Researcher: The target is a GIY-YIG domain-containing protein from Halobacteria, with this sequence: MGGTYVLVLEVDRETTIEVGALGELSFAAGAYAYVGSAFGPGGFSRVERHGELARGERDARHWHVDYLLGNPATTIETVARFPEQDRECELAARLPGEPVEAFGASDCDCPAHLLSAPDGETEPVLETLRAAGGSFDAG

The starting minibinder is: QSREQWIKNVEEYSRSLISLTEEILELTRRGEAGSAEWLDYVDMYGEFHKMLIRNIEKVAASQ

Folding the sequences together gives this model.
């Protein structure tokens, strides 16, 4: 089963990360939201790979988000799933905070798929995802 | 984006394609061909291949 998902991330201190060919990017401490799509035949299995990266269980980096997830200061706070719903661009536009414009090697026409939460706070992100009808996982 | 950035992208995506192939082969050797994870890696390979071609075309057009 697949659909749209949102990773709610916590970065526990300001850090600079080499994000592949984008080079060095600085990330303020606080909450972030990453909006992803999982409509391929593997469905939500890519969310499992995200978790493995965040736990330090995988070394390979492919997507730009992989570099952020693999950074030791980053943890996945929770995942919101929207099964069989194609809401990537809607959620990227709806979530609060500032887009990280360079982030996301997607074919999608929507804005950046990573947002820095307002004042680094997790709750506004969670409120939006709950209002949108997200199915939450403890991670 | 510049010609230099497109060349860096070509290098990055090429390395990812090699790594994805190795991951797919490892899962196949473990008897996991057709699993959800294997299928996701095959799908990722397709996505990175498209990005590679797009960036090669930009490099070629920028000479």
């Amino acid at each position: 089963m697949g659909g749209t998902y949102v990773l709610v991330l916590e970065v526990d201190r300001e850090t600079t990360i080499e994000v592949g060919a984008l080079g060095e990017l600085s990330f303020a401490a606080g909450a972030y939201a990453y909006v992803g799509s999982a409509f391929g035949p593997g469905g939500f299995s890519r969310v499992e790979r995200h978790g493995e990266l965040a736990r330090g269980e995988r070394d390979a980096r492919h997507w730009h988000v992989d570099y952020l997830l693999g950074n030791p200061a980053t943890t996945i706070e929770t995942v919101a799933r929207f099964p069989e719903q194609d809401r990537e661009c809607e959620l990227a536009a709806r979530l609060p905070g500032e887009p990280v414009e360079a982030f996301g090697a997607s074919d999608c026409d929507c804005p950046a798929h990573l947002l820095s939460a307002p004042d680094g706070e997790t709750e506004p992100v969670l409120e939006t995802l709950r209002a949108a009808g997200g199915s939450f996982d403890a991670g | 984006q510049s010609r230099e950035q497109w060349i860096k992208n070509v290098e990055e995506y090429s390395r990812s394609l090699i790594s994805l192939t190795e991951e797919i082969l490892e899962l196949t050797r473990r008897g996991e061909a057709g699993s959800a994870e294997w299928l996701d890696y095959v799908d990722m390979y397709g996505e990175f291949h498209k990005m590679l071609i797009r960036n090669i075309e930009k490099v070629a057009a920028s000479q």

Modeller: All structures and outcomes here are computed predictions, with no experimental measurement behind them.

Researcher: Does L to V at position 39 of the binder give the target a stronger partner than the starting design?

Modeller: No, a weaker one is predicted, so the starting design remains our baseline. Binder L39, in helix 2, rests against target P41. Valine keeps that contact, but its shorter, branched side chain may cover the proline less well.

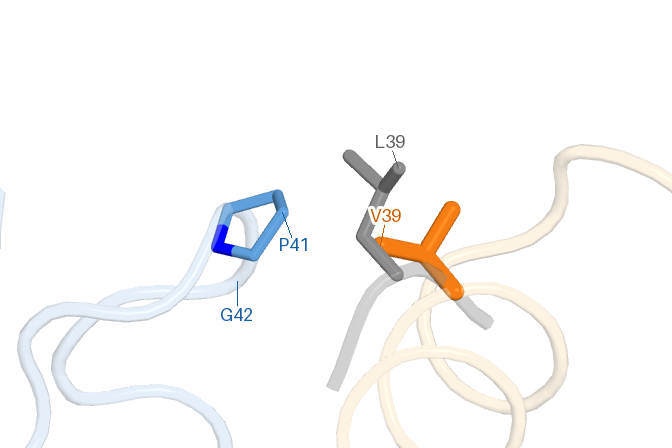
L to V at position 39 near target P41 and G42, with the old side chain gray, the new one orange and target residues blue. In every panel, a dashed line is a polar contact in that particular model; the discussion ignores those that don't recur across predictions.

Researcher: Judge the candidate with D to H at position 40: does binding drop?

Modeller: Yes, predicted binding drops sharply. Binder D40, in helix 2, lies against target R46 and forms a salt bridge with it. With histidine, the binder has no reliable placement on the target. The ring may fit poorly beside that arginine.

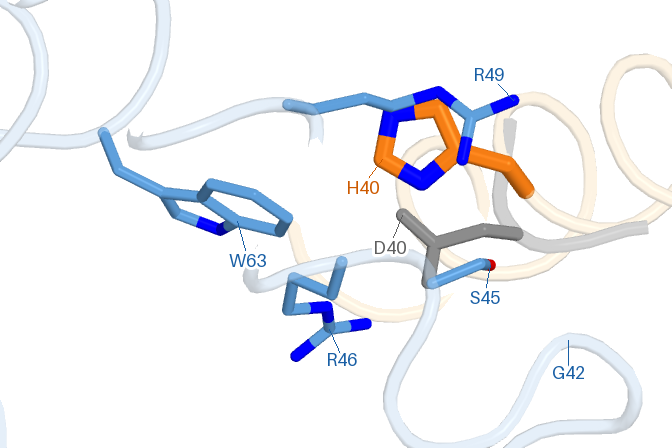
D to H at position 40, with target G42, S45, R46, R49 and W63.

Researcher: Should a candidate combining E to L at position 23, L to Y at position 39, D to Y at position 40 and F to Y at position 48 bind worse than the baseline?

Modeller: Yes, it is expected to bind far worse. In the baseline, binder E23 hydrogen-bonds to target H62, binder L39 and D40 meet target P41 and R46 respectively, and binder F48 sits against target H62 and W63. Changing all four leaves the arrangement of the complex uncertain, and no single substitution can be blamed.

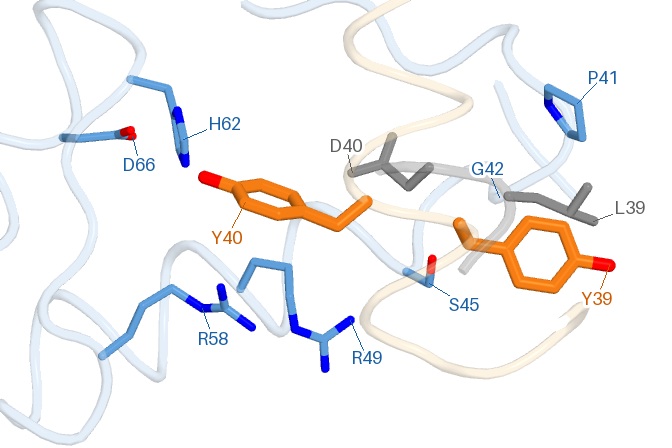
D to Y at position 40 and L to Y at position 39, with target P41, G42, S45, R49, R58, H62 and D66.

Researcher: What is the impact of E to D at position 47 on binding strength?

Modeller: Computed binding strength is essentially unaffected, and the baseline keeps E47. The shorter aspartate loses the salt bridge to target R46 but still lies against target W63, which suggests that this bridge adds little.

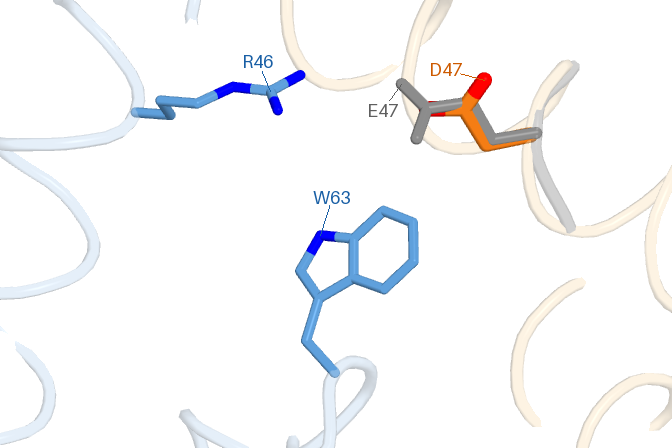
E to D at position 47, with target R46 and W63.

Researcher: What does S to A at position 19 do to the strength of the complex?

Modeller: It weakens the modelled complex. Binder S19, in helix 1, only grazes target A60 and H62, and alanine grazes just the histidine. Nearby binder S16 also loses its hydrogen bond to target H62, so the cost may be partly indirect.

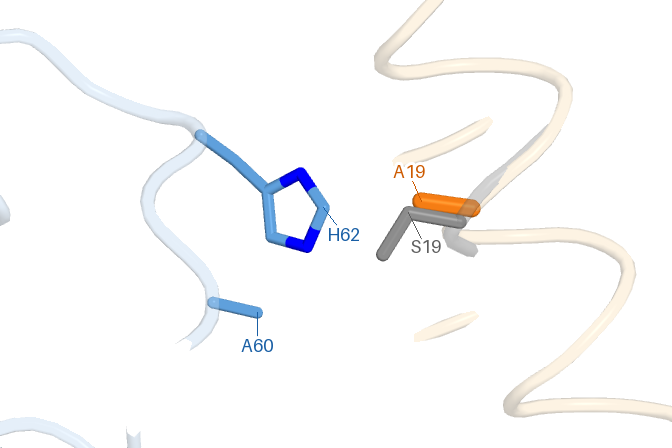
S to A at position 19, with target A60 and H62.

Researcher: Does F to W at position 48 make this a weaker binder?

Modeller: Yes, a much weaker one in the prediction. Binder F48 nestles against the rings of target H62 and W63, whereas the tryptophan candidate finds no dependable binding position. The site probably lacks room for the larger double ring.

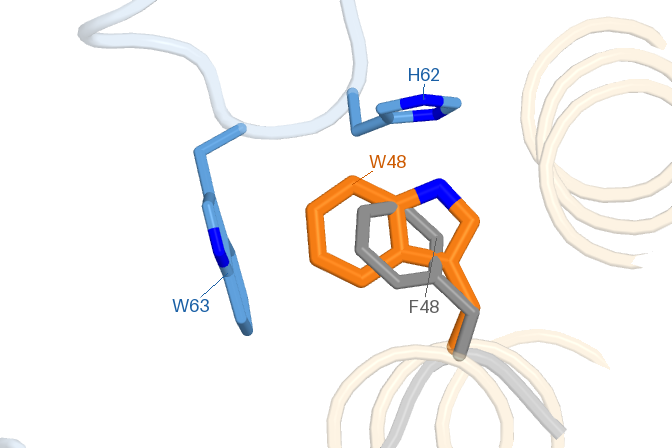
F to W at position 48, with target H62 and W63.

Researcher: Does T to I at position 28 give the target a stronger partner?

Modeller: No, an equivalent one is predicted, and the baseline keeps T28. Neither side chain makes lasting contact with the target from this spot in helix 1, so the added hydrophobic surface has no evident partner.

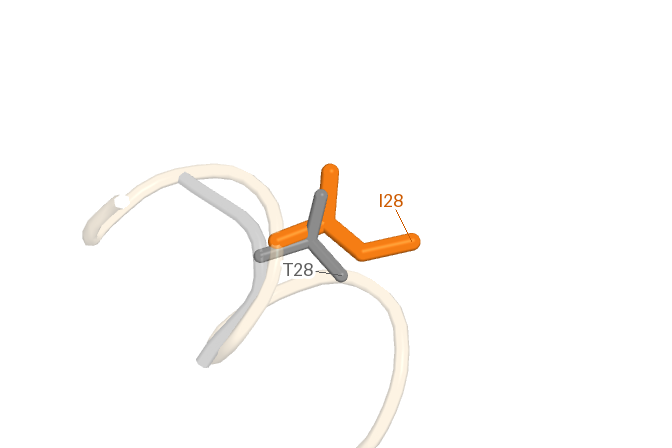
T to I at position 28, with no target residue close enough to be drawn.

Researcher: With S to F at position 16, does binding drop?

Modeller: Yes, computed binding drops steeply. The small hydroxyl of binder S16 hydrogen-bonds to target H62. Phenylalanine cannot make that bond and probably crowds the target loop, though the candidate's placement is too uncertain to show new contacts.

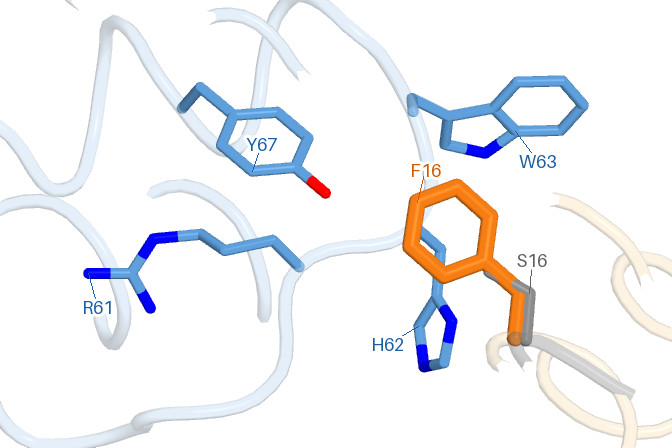
S to F at position 16, laid onto the earlier design's pose, with target R61, H62, W63 and Y67.

Researcher: Should the candidate with E to W at position 47 bind worse than the baseline?

Modeller: No, it is expected to bind better, and it becomes the new baseline. Binder W47 gives up the salt bridge to target R46 and keeps the contact with target W63. Aspartate loses that bridge too with little effect, so the gain plausibly comes from laying a broad aromatic surface against the target's tryptophan.

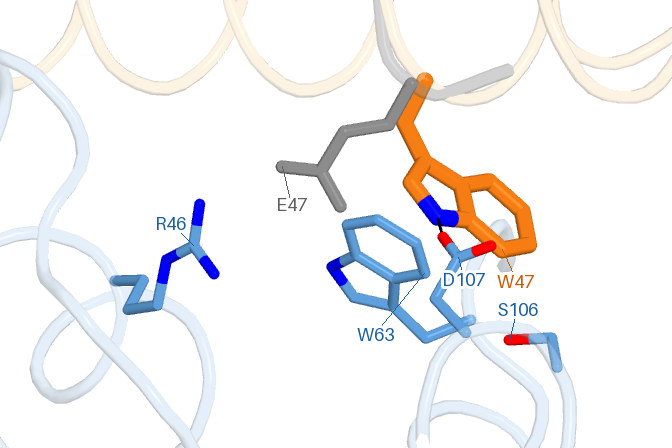
E to W at position 47, with target R46, W63, S106 and D107.

Researcher: Identify the combined impact of D to S at position 43, G to S at position 46, W to E at position 47 and F to I at position 48.

Modeller: Predicted binding strength is about unchanged, so none is carried forward. Binder D43 leans on target P41 and forms a salt bridge with target R46, while serine only brushes those two and target G40. Binder E47 regains its bridge to target R46 and still meets target W63. Binder I48 keeps phenylalanine's contacts with target H62 and W63, and position 46 has no stable contact either way. These contacts do not clearly explain why giving up binder W47 costs nothing here.

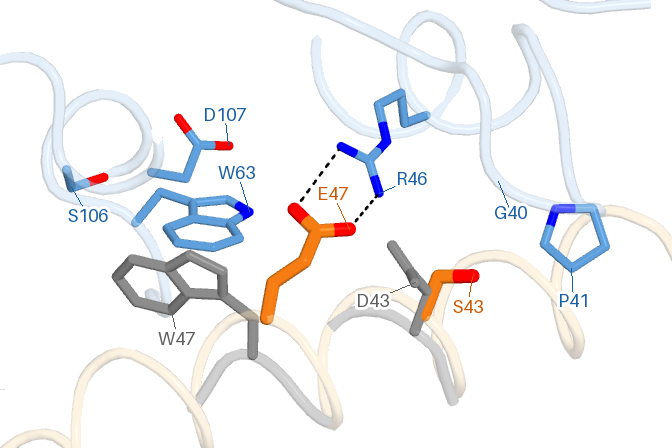
W to E at position 47 and D to S at position 43, with target G40, P41, R46, W63, S106 and D107.

Researcher: What does K to R at position 8 do to the strength of the complex?

Modeller: Nothing notable in the prediction, so the baseline stands. Binder K8 only just reaches target A21, while arginine hydrogen-bonds to its backbone. That bond may do little more than replace one with water.

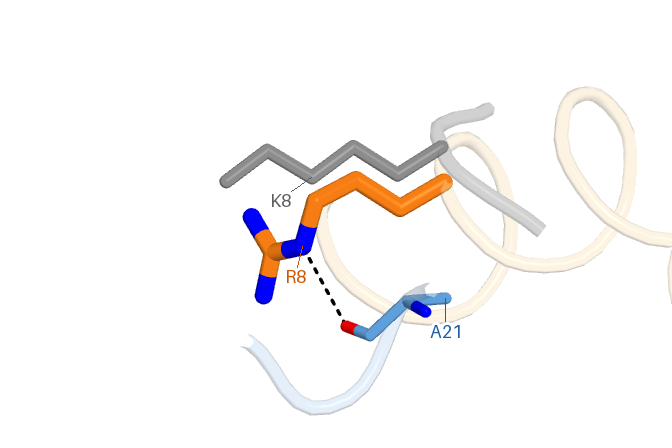
K to R at position 8, with target A21.

Researcher: Does Q to R at position 5 make the binder weaker?

Modeller: Yes, it is predicted to be weaker. Binder Q5, early in helix 1, hydrogen-bonds to the backbone of target A21, and arginine holds no lasting target contact. Glutamine's length and amide group seem better matched to that backbone.

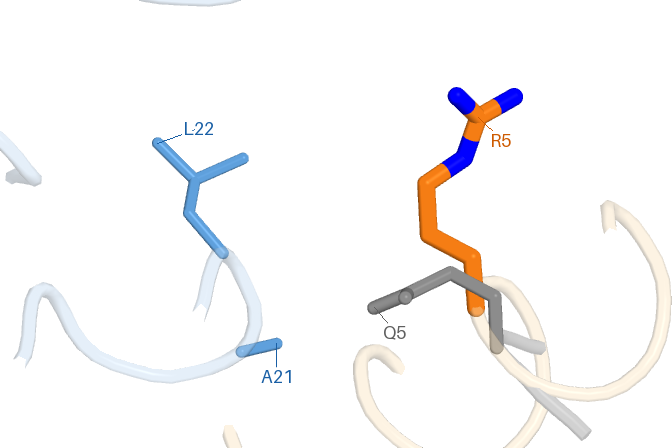
Q to R at position 5, with target A21 and L22.

Researcher: Does S to V at position 19 give the target a stronger partner?

Modeller: Yes, a stronger partner is predicted, and V19 joins W47 in the baseline. Where serine only skims target A60 and H62, valine settles against the histidine. Since alanine does worse than serine, the benefit probably comes from added nonpolar bulk rather than from simply removing the hydroxyl.

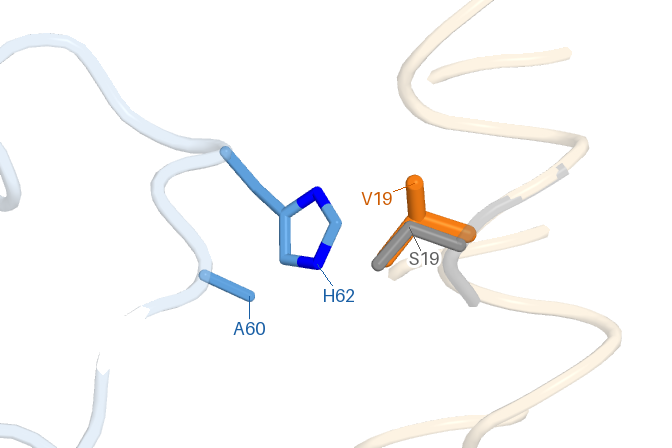
S to V at position 19, with target A60 and H62.

Researcher: Judge S to Y at position 16: does binding drop?

Modeller: Yes, modelled binding drops a long way. The serine that hydrogen-bonds to target H62 is gone, and no trustworthy bound arrangement emerges. Tyrosine has a hydroxyl too, but at the far end of a ring. As with phenylalanine, bulk is the likely problem.

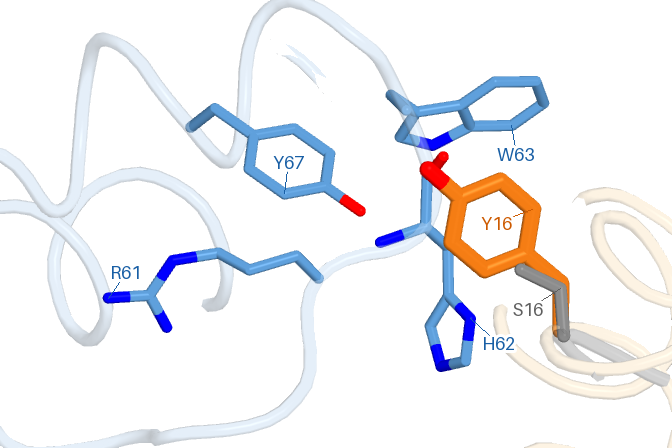
S to Y at position 16, laid onto the earlier design's pose, with target R61, H62, W63 and Y67.

Researcher: Should the candidate with D to Q at position 40 bind worse than the baseline?

Modeller: No, about the same is expected, and the baseline keeps D40. Glutamine loses the salt bridge but lies along target R46 and R49 and hydrogen-bonds to both the backbone and side chain of target S45. Elsewhere, binder E23 gains a salt bridge to target R58, binder D43 loses its bridge to target R46, and binder M44 comes off target H62. The gains and losses appear to balance, so a negative charge at position 40 seems dispensable.

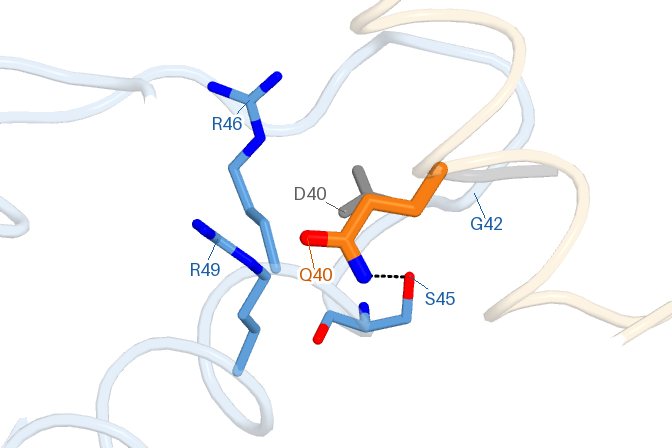
D to Q at position 40, with target G42, S45, R46 and R49.

Researcher: What is the impact of D to H at position 40, now that the baseline carries V19 and W47?

Modeller: Predicted binding strength again decreases greatly. Aspartate's salt bridge to target R46 is removed, and the binder cannot be placed with confidence. Because neutral glutamine is tolerated, histidine's rigid ring is a likelier cause than lost charge alone.

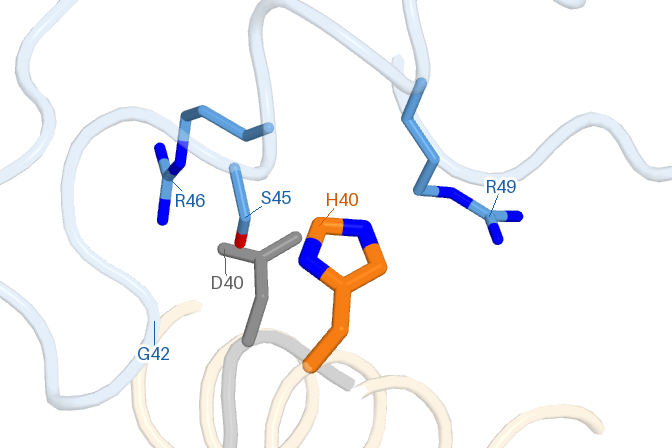
D to H at position 40, with target G42, S45, R46 and R49.

Researcher: What does L to F at position 20 do to the strength of the complex?

Modeller: It greatly weakens the computed complex. Phenylalanine touches target H62 as leucine does, but the binder shifts. Binder S16 and E23 lose their hydrogen bonds to that histidine, and binder V19 no longer rests on it. Binder L39 gains contact with target G42, and binder D40 a salt bridge to target R49, without making up the loss. The larger ring seems to pry helix 1 out of position.

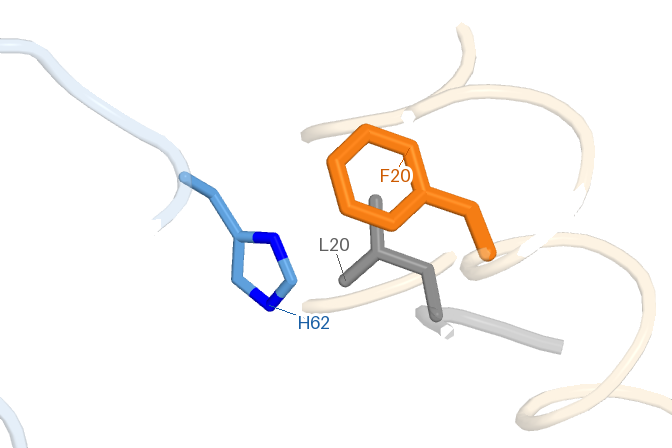
L to F at position 20, with target H62.

Researcher: Is the binder weaker with K to R at position 8, E to R at position 22, Y to L at position 41 and K to L at position 58 together?

Modeller: It is predicted to be stronger, in fact, and all four enter the baseline. Binder R8 hydrogen-bonds to the backbone of target A21, which lysine only grazes. Binder Y41 lies against target R49 and hydrogen-bonds to target R58, whereas leucine merely brushes the former. Binder E23 gains a salt bridge to target R58, perhaps because tyrosine no longer occupies that arginine. Binder positions 22 and 58 make no stable target contact before or after. The credit cannot be assigned, and the only substitution also seen alone, at position 8, makes little difference on an earlier baseline.

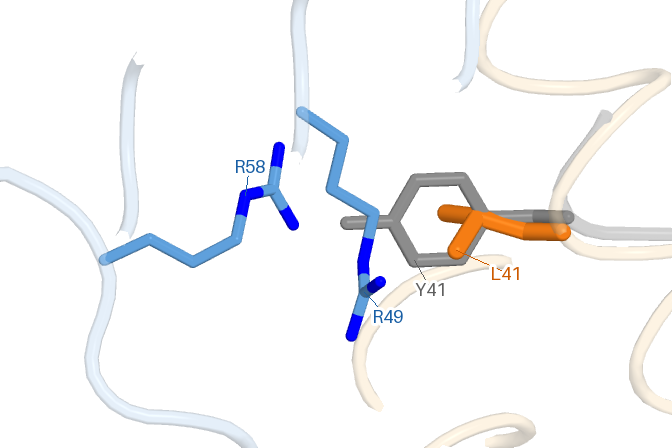
Y to L at position 41, with target R49 and R58.

Researcher: Does Y to D at position 13 give the target a stronger partner?

Modeller: No, an equivalent one is predicted, so the baseline keeps Y13. Neither residue holds a contact with the target. Binder S16 gains packing against target H62 while binder R8 loses its bond to the backbone of target A21, changes that may be minor or may cancel.

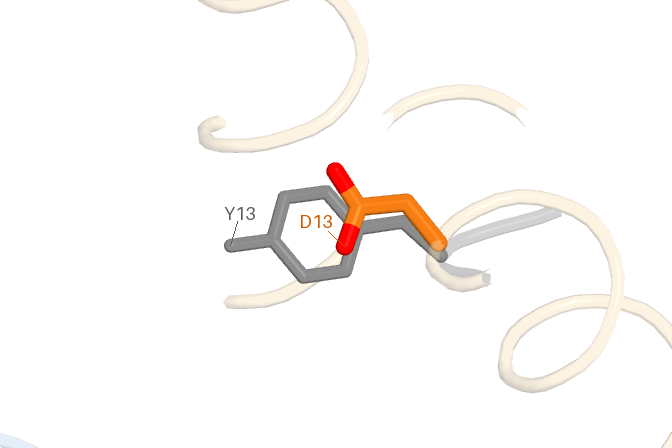
Y to D at position 13, with no target residue near enough to be drawn.

Researcher: Which design is best overall?

Modeller: The one carrying R8, V19, R22, L41, W47 and L58. It is predicted to bind far better than the starting design, with a confidently modelled interface. Its sequence is: QSREQWIRNVEEYSRSLIVLTREILELTRRGEAGSAEWLDLVDMYGWFHKMLIRNIELVAASQ

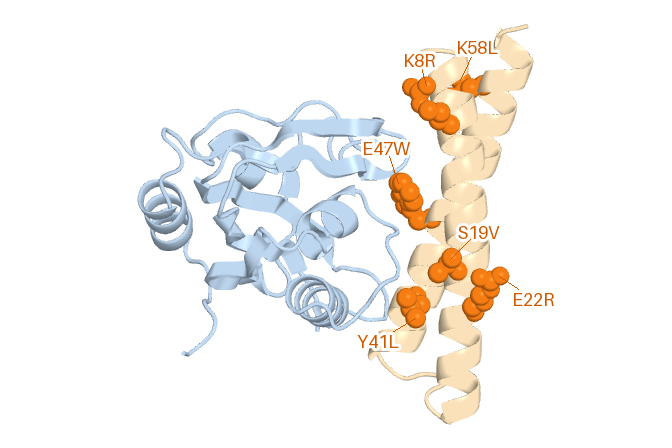
The whole final complex, with the target pale blue, the binder pale orange and the side chains that differ from the start as orange spheres.

Researcher: What does this target want from a binder?

Modeller: The predictions favor a close fit around target H62 and W63. Binder helix 1 meets the histidine with a small hydrogen-bonding serine at 16, valine at 19, leucine at 20 and glutamate at 23. From helix 2, binder M44 and F48 cover both rings. At 47, tryptophan is preferred to an acid, lying against target W63 and, in the final design, target D107.

Around that core, the favored design pairs acids with arginines: binder D40 and D43 with target R46, and binder E23 and E37 with target R58. Not every salt bridge is needed, since glutamine serves about as well at 40. Leucine is preferred to valine at 39, against target P41, and glutamine to arginine at 5, against the backbone of target A21.

The predictions argue most strongly against misplaced rings in the binder: phenylalanine or tyrosine at 16, phenylalanine at 20, histidine at 40 and tryptophan at 48. They also disfavor shrinking position 19 to alanine. Added bulk is favored at 19 and 47, where there appears to be room to lie against the target's rings.